The target is a class I SAM-dependent methyltransferase from Treponema sp., possibly a single domain of the protein.

Target sequence: MDKIAKINSYYEKNFKELEKLHDALSKAAKSNINADNYKILGWESRQAQYARFAAFAKNVDLNGKAVLDVGCGLGDLFHFLTSGLGLSVNYVGIDISERMIETAKGQLEILRENGLKLPAENKSTVRFLTADVFADDFVNALDFSALEESSAGFDWIYASGIFNLNLGNNFEFLKKAFVRFMELGKSGFVCSMLNERSSDKESPYFYYNPKQVCSFAKDAGAKSVRIIDDYLENDFTVFAEK

Starting minibinder sequence: MTKLEQLQKALKKTKQAIVKNIQLDLRYAAKVYMAGKQKEPKTPKQMEKMEKKIQKLKDIRDILKAEIAKVKAQ

All structures and effects described here are model predictions, and none has been tested by experiment.

Predicted binding after M34Q is worse than that of the starting design, which remains the working design. Met34, in the binder's first helix, lies against target Ala54, Ala57, Lys58 and Leu85. With glutamine there, the complex cannot be modelled reliably. The patch is largely nonpolar, so it probably suits a thioether better than an amide that needs hydrogen-bond partners.

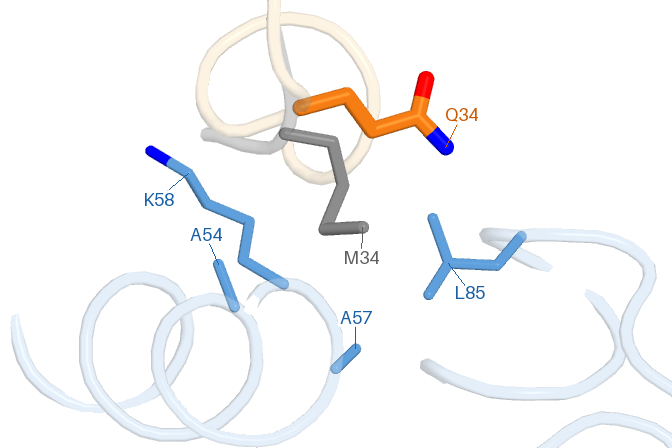
M34Q laid onto the earlier pose near target Ala54, Ala57, Lys58 and Leu85, with the old side chain gray, the new one orange and target residues blue. In every panel, a dashed line is a polar contact in that particular model; the description keeps to bonds found in a majority of the models.

With A30L/Y33N/M34L/M47L, binding to the target drops, per the model, and the variant is set aside. In the working design, binder Ala30 sits against target Phe80, Gly84 and Leu85, while binder Tyr33 hydrogen-bonds to Gln47 and rests on Tyr50 and Ala51. Binder Met34 covers its nonpolar patch, and Met47, in the second helix, meets target Trp43 and Arg46. The variant has no dependable pose. Crowding at position 30 and loss of the ring at 33 are plausible causes, but no mutation can be singled out.

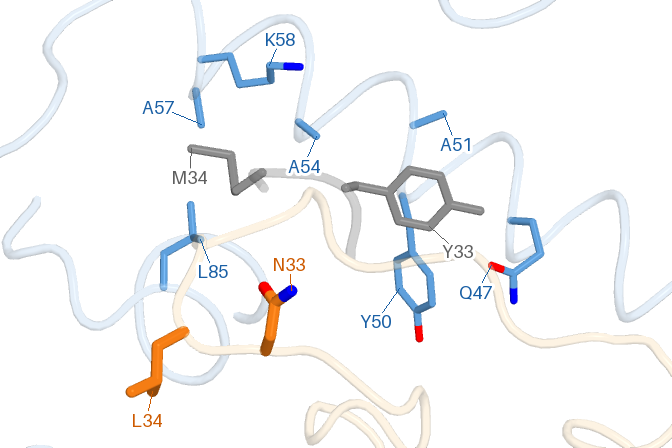
Y33N and M34L on the earlier pose, with target Gln47, Tyr50, Ala51, Ala54 and Leu85.

A30S is predicted to leave binding as it is, and alanine stays. The binder's serine trades packing against target Phe80, Gly84 and Leu85 for a hydrogen bond to the Gly84 backbone. Elsewhere, binder Ala17 reaches target Phe15, and the backbone of binder Lys42 bonds to target Gln47. A small polar group seems acceptable here, perhaps because its bond offsets the lost packing.

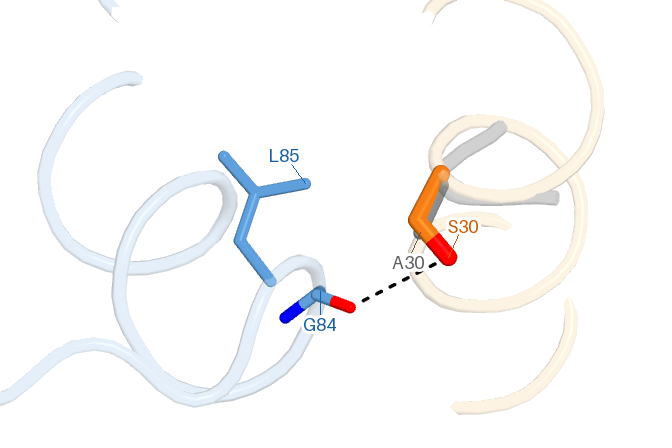
A30S beside target Gly84 and Leu85.

All told, the R27Q variant is predicted to bind much more strongly, and it becomes the working design. Binder Arg27 lay against target Gly84, whereas the glutamine only grazes Ser83 and Gly84. Further away, binder Pro41 gains target Leu232, Glu51 gains Trp43, and Met47 exchanges Arg46 for Tyr50. The local contacts do not explain so large a gain; removing the bulky guanidinium group may let the binder settle differently.

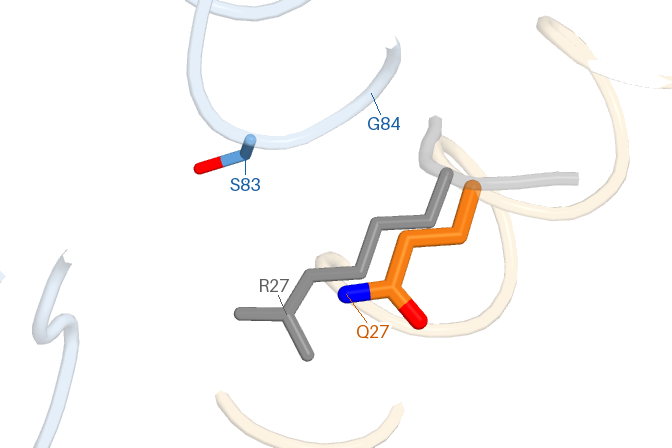
R27Q beside target Ser83 and Gly84.

The predicted verdict on D25H is improved binding, and the mutation is carried forward. Binder Asp25, which hydrogen-bonded to target Tyr50 at the start, makes only glancing contact in the working design. Histidine both bonds to Tyr50 and packs against it, as a polar aromatic ring can. This pairing appears to outweigh the loss of binder Lys9 and Ala10 contacts with target Asn8, and of the salt bridge from binder Glu51 to target Arg46.

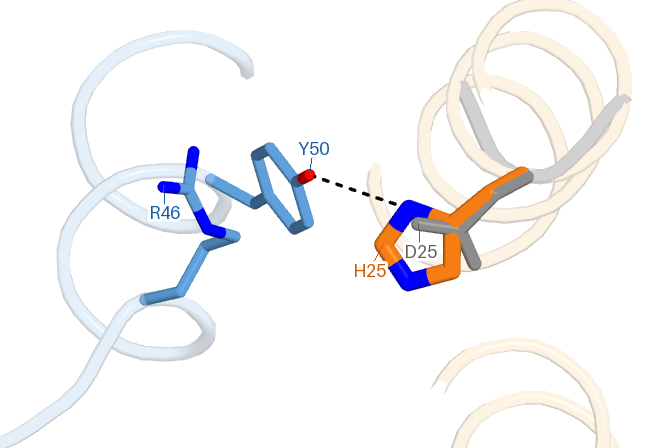
D25H with target Arg46 and Tyr50.

Modelled binding after K15M is on par with that of the working design, so Lys15 stays. Lysine and methionine at this first-helix position both lie against target Asn114, suggesting that the contact relies on the unbranched chain more than the charge. Binder Thr43 loses its packing against target Gln47.

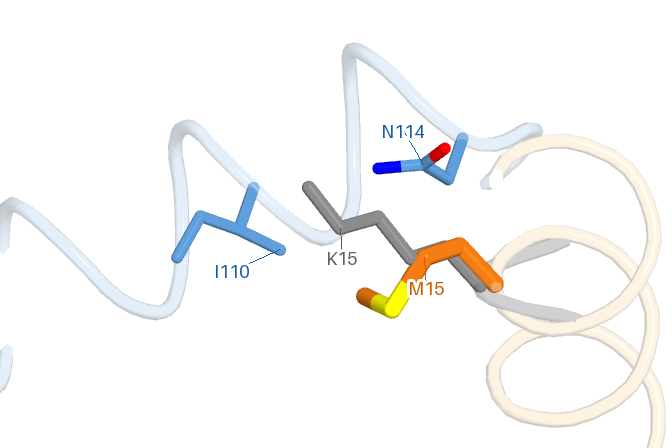
K15M with target Ile110 and Asn114.

With A10L, binding holds steady in the model, and the mutation is not kept. Binder Ala10 has no persistent partner, while the longer leucine reaches target Ile7 and Asn8. Binder Lys56 also gains target Glu19, and binder Thr43 no longer packs against Gln47. Extra nonpolar contact near the target's N-terminus seems to add little.

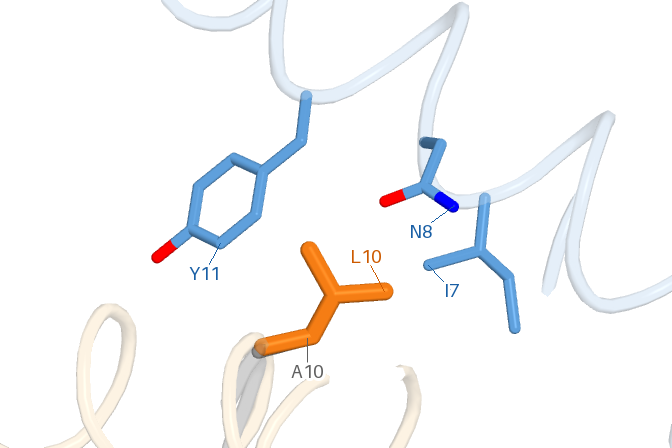
A10L with target Ile7, Asn8 and Tyr11.

V19I/E40W/E51D/R61H is predicted to weaken binding greatly and is discarded. Binder Ile19 keeps the valine's contacts with target Leu111, Asn114 and Leu116. In the loop between the binder's helices, Trp40 reaches target Tyr231, Leu232 and Glu233, where glutamate had no lasting contact. Binder Asp51 forms a salt bridge with target Arg46, and His61 brushes Tyr38 where arginine brushed Asp36 and Asn37. These apparent gains do not account for the decline, which cannot be assigned to any one mutation.

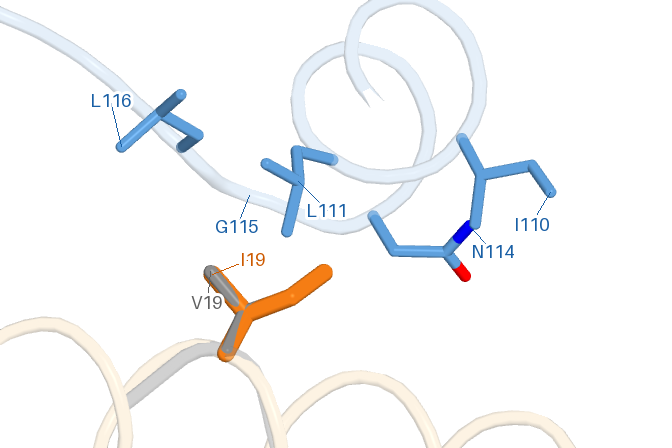
V19I with target Ile110, Leu111, Asn114, Gly115 and Leu116.

Overall, the V19N/H25Y/P41F/T43V variant is expected to bind far more weakly, and the working design stands. Binder Asn19 hydrogen-bonds to the backbone of target Leu111 and Asn114 but gives up the valine's contact with Leu116. Binder Tyr25 still rests on target Tyr50, without the histidine's hydrogen bond. In the second helix, Phe41 loses the proline's contact with target Leu232, and Val43, lacking threonine's hydroxyl, neither bonds to nor packs against target Gln47. Any of these losses could contribute.

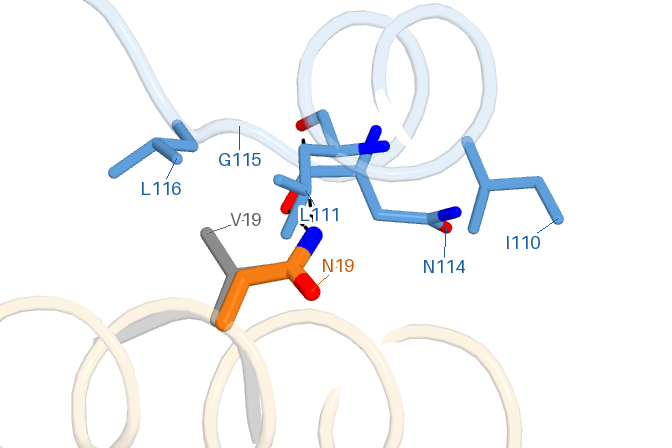
V19N with target Ile110, Leu111, Asn114, Gly115 and Leu116.

For Q27K, the computed verdict is steady binding, and Gln27 is retained. Like glutamine, the binder's lysine only skims target Ser83 and Gly84. Because restoring a positive charge carries no evident cost, the earlier disadvantage of arginine probably lies in its size or shape.

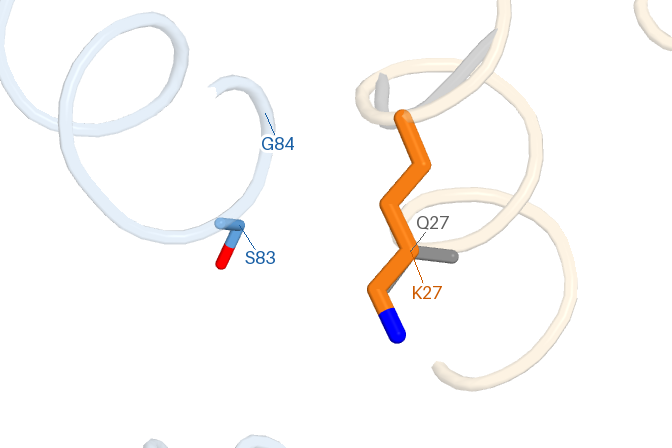
Q27K beside target Ser83 and Gly84.

Predicted binding after A30M/M34L/M47Q/D62N is far worse than that of the working design, which is kept. Before mutation, binder Ala30 and Met34 cover neighbouring nonpolar patches that share target Leu85, binder Met47 rests on target Tyr50, and binder Asp62 has no stable partner. The model finds no convincing placement for the variant. Like A30L/Y33N/M34L/M47L, it enlarges position 30 and replaces the methionines at 34 and 47, so suspicion falls on these sites without separating them.

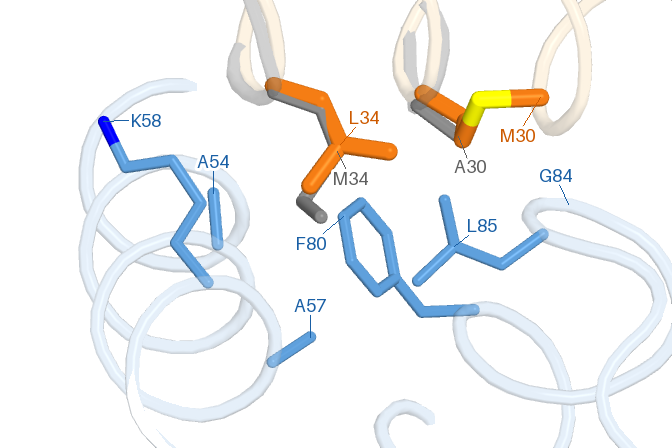
A30M and M34L on the earlier pose, with target Ala54, Ala57, Lys58, Phe80, Gly84 and Leu85.

With E40F, modelled binding holds level, and the mutation is not adopted. Binder Glu40 has no regular partner, whereas the phenylalanine lies along target Asp230, Tyr231, Leu232 and Glu233 and makes a backbone-to-backbone hydrogen bond with Asp230. The pose also shifts, which may offset the new contacts. As with tryptophan, an aromatic residue reaches this stretch of the target without a demonstrable benefit.

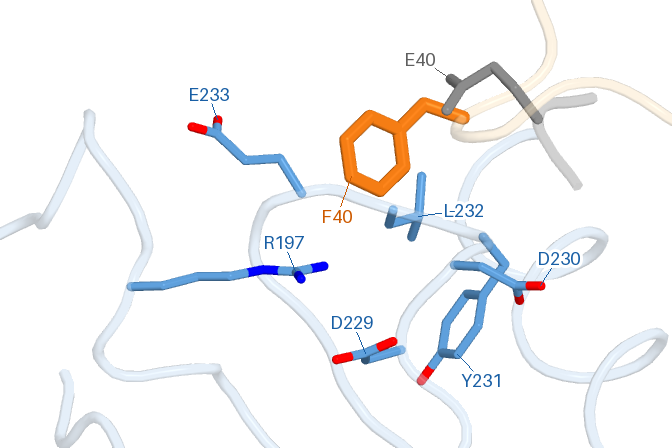
E40F with target Arg197 and Asp229 through Glu233.

K15M/V19T/Q23V/P44I is predicted to strengthen binding, and all its mutations enter the working design. Binder Met15 stays on target Asn114. Thr19, shaped like valine but more polar, keeps target Leu111, Asn114 and Leu116 and adds Gly115. Val23 loosens the glutamine's contact with Leu116, and Ile44 lightly touches target Trp43, where proline had no steady contact. Binder Met47 regains Trp43 and Glu51 recovers its salt bridge with Arg46, while binder Leu26 and Thr43 lose packing against Tyr50 and Gln47, respectively. A better-seated second helix may explain the gain. K15M alone was neutral, and no single mutation can be credited.

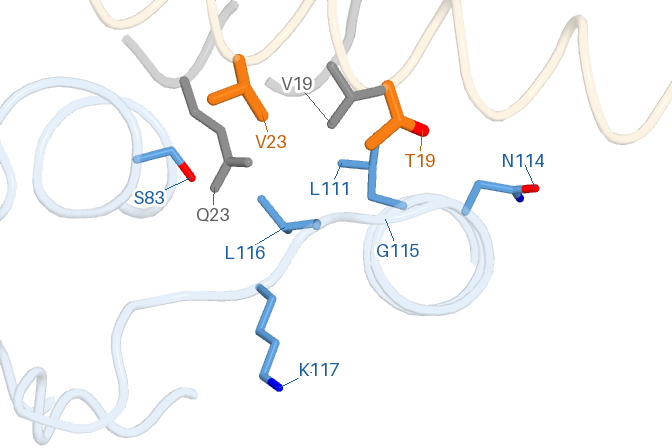
V19T and Q23V with target Ser83, Leu111 and Asn114 through Lys117.

On balance, the Q6R variant is predicted to bind no differently, so Gln6 stays. Near the binder's N-terminus, the glutamine's packing against target Ile4 gives way to a salt bridge from arginine to target Asp2. Binder Leu57 also gains target Tyr11. An ion pair so close to the chain ends is probably exposed to water and worth little.

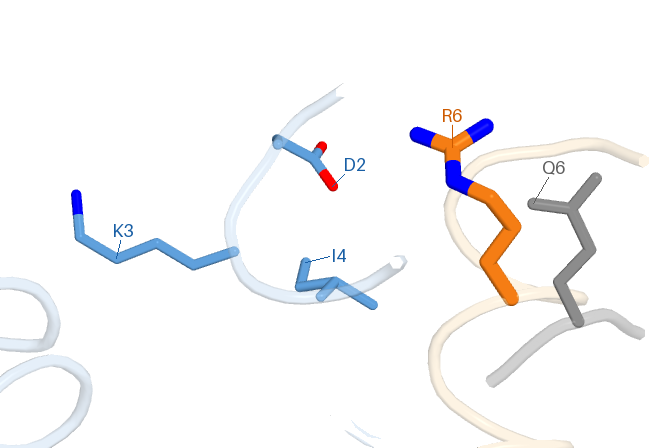
Q6R with target Asp2, Lys3 and Ile4.

The verdict on Q55E is unchanged binding in the model, and the mutation is left out. Binder Gln55, in the second helix, has no consistent partner; glutamate lies against target Lys39 and Trp43 and hydrogen-bonds to the latter. Binder Leu26 gains Tyr50 and Phe80, and binder Tyr33 bonds to Gln47. However, binder His25 loses its bond to Tyr50, and Met47 leaves both Trp43 and Tyr50. The gains and losses appear to cancel.

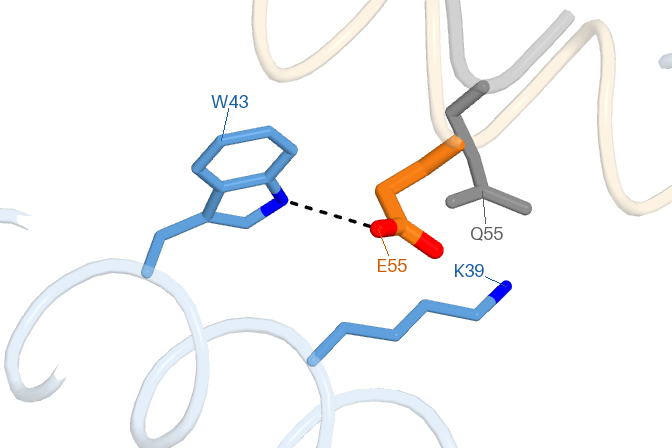
Q55E with target Lys39 and Trp43.

Computed binding after A10L/T19V/Q27K/I44V matches that of the working design, which is retained. Binder Leu10 extends the alanine's contact with target Ile7 to Ile4 and Asn8. Val19 touches the same target residues as threonine, Lys27 remains marginal, and Val44 loses the faint contact with target Trp43. Binder Leu26, Lys53 and Lys56 gain target Tyr50, Phe15 and Leu18, respectively, while Glu51 parts from Arg46. The result suggests that the hydroxyl of Thr19 is dispensable, at least in this combination.

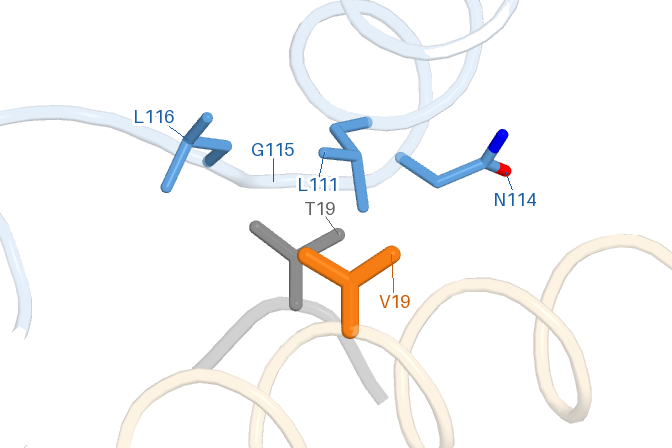
T19V with target Leu111, Asn114, Gly115 and Leu116.

With K13N, predicted binding holds steady, and Lys13 stays. The binder's lysine only brushes target Glu12, and the shorter, neutral asparagine makes no lasting contact. The opposite charges seem too loosely paired to matter.

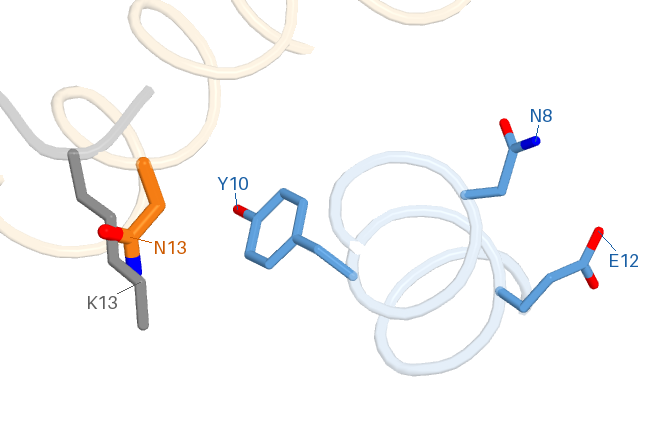
K13N with target Asn8, Tyr10 and Glu12.

The best design overall carries K15M/V19T/Q23V/D25H/R27Q/P44I. It has a confidently modelled interface and is predicted to bind far better than the starting design.

Final sequence: MTKLEQLQKALKKTMQAITKNIVLHLQYAAKVYMAGKQKEPKTIKQMEKMEKKIQKLKDIRDILKAEIAKVKAQ

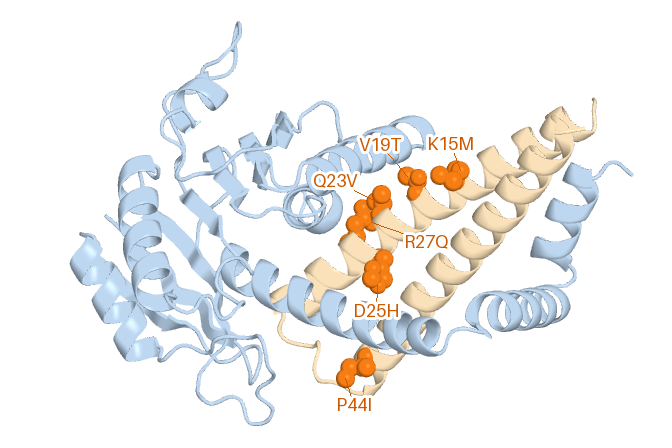
The final complex, with the target pale blue, the binder pale orange and side chains that differ from the start as orange spheres.

The predictions favor a first helix that fits closely against the target's Tyr50 and the nonpolar surface around Leu85. Binder position 25 does well with histidine, which both packs against and bonds to Tyr50, flanked by Ala29 and Tyr33. Position 30 suits a small residue, alanine or serine, and position 34 suits methionine. Position 27 does better with glutamine or lysine than with arginine. At position 19, valine or threonine fits against target Leu111 and the Asn114 to Leu116 segment.

On the second helix, the favored design places Met47 against target Trp43 and Tyr50, and Glu51 against Trp43 and Arg46, although the Arg46 salt bridge appears dispensable. Binder Lys56 and Glu67 pair with target Glu19 and Lys3, and Asp59 bonds to His22 and Ser26, but these positions were not varied.

The predictions argue against arginine at 27 and glutamine at 34. Large residues at 30, leucine at 34, replacement of Tyr33 or Met47, and isoleucine or asparagine at 19 also warrant caution, though they appear only in combined variants. New contacts from binder positions 6, 10, 40 and 55 bring no predicted gain by themselves.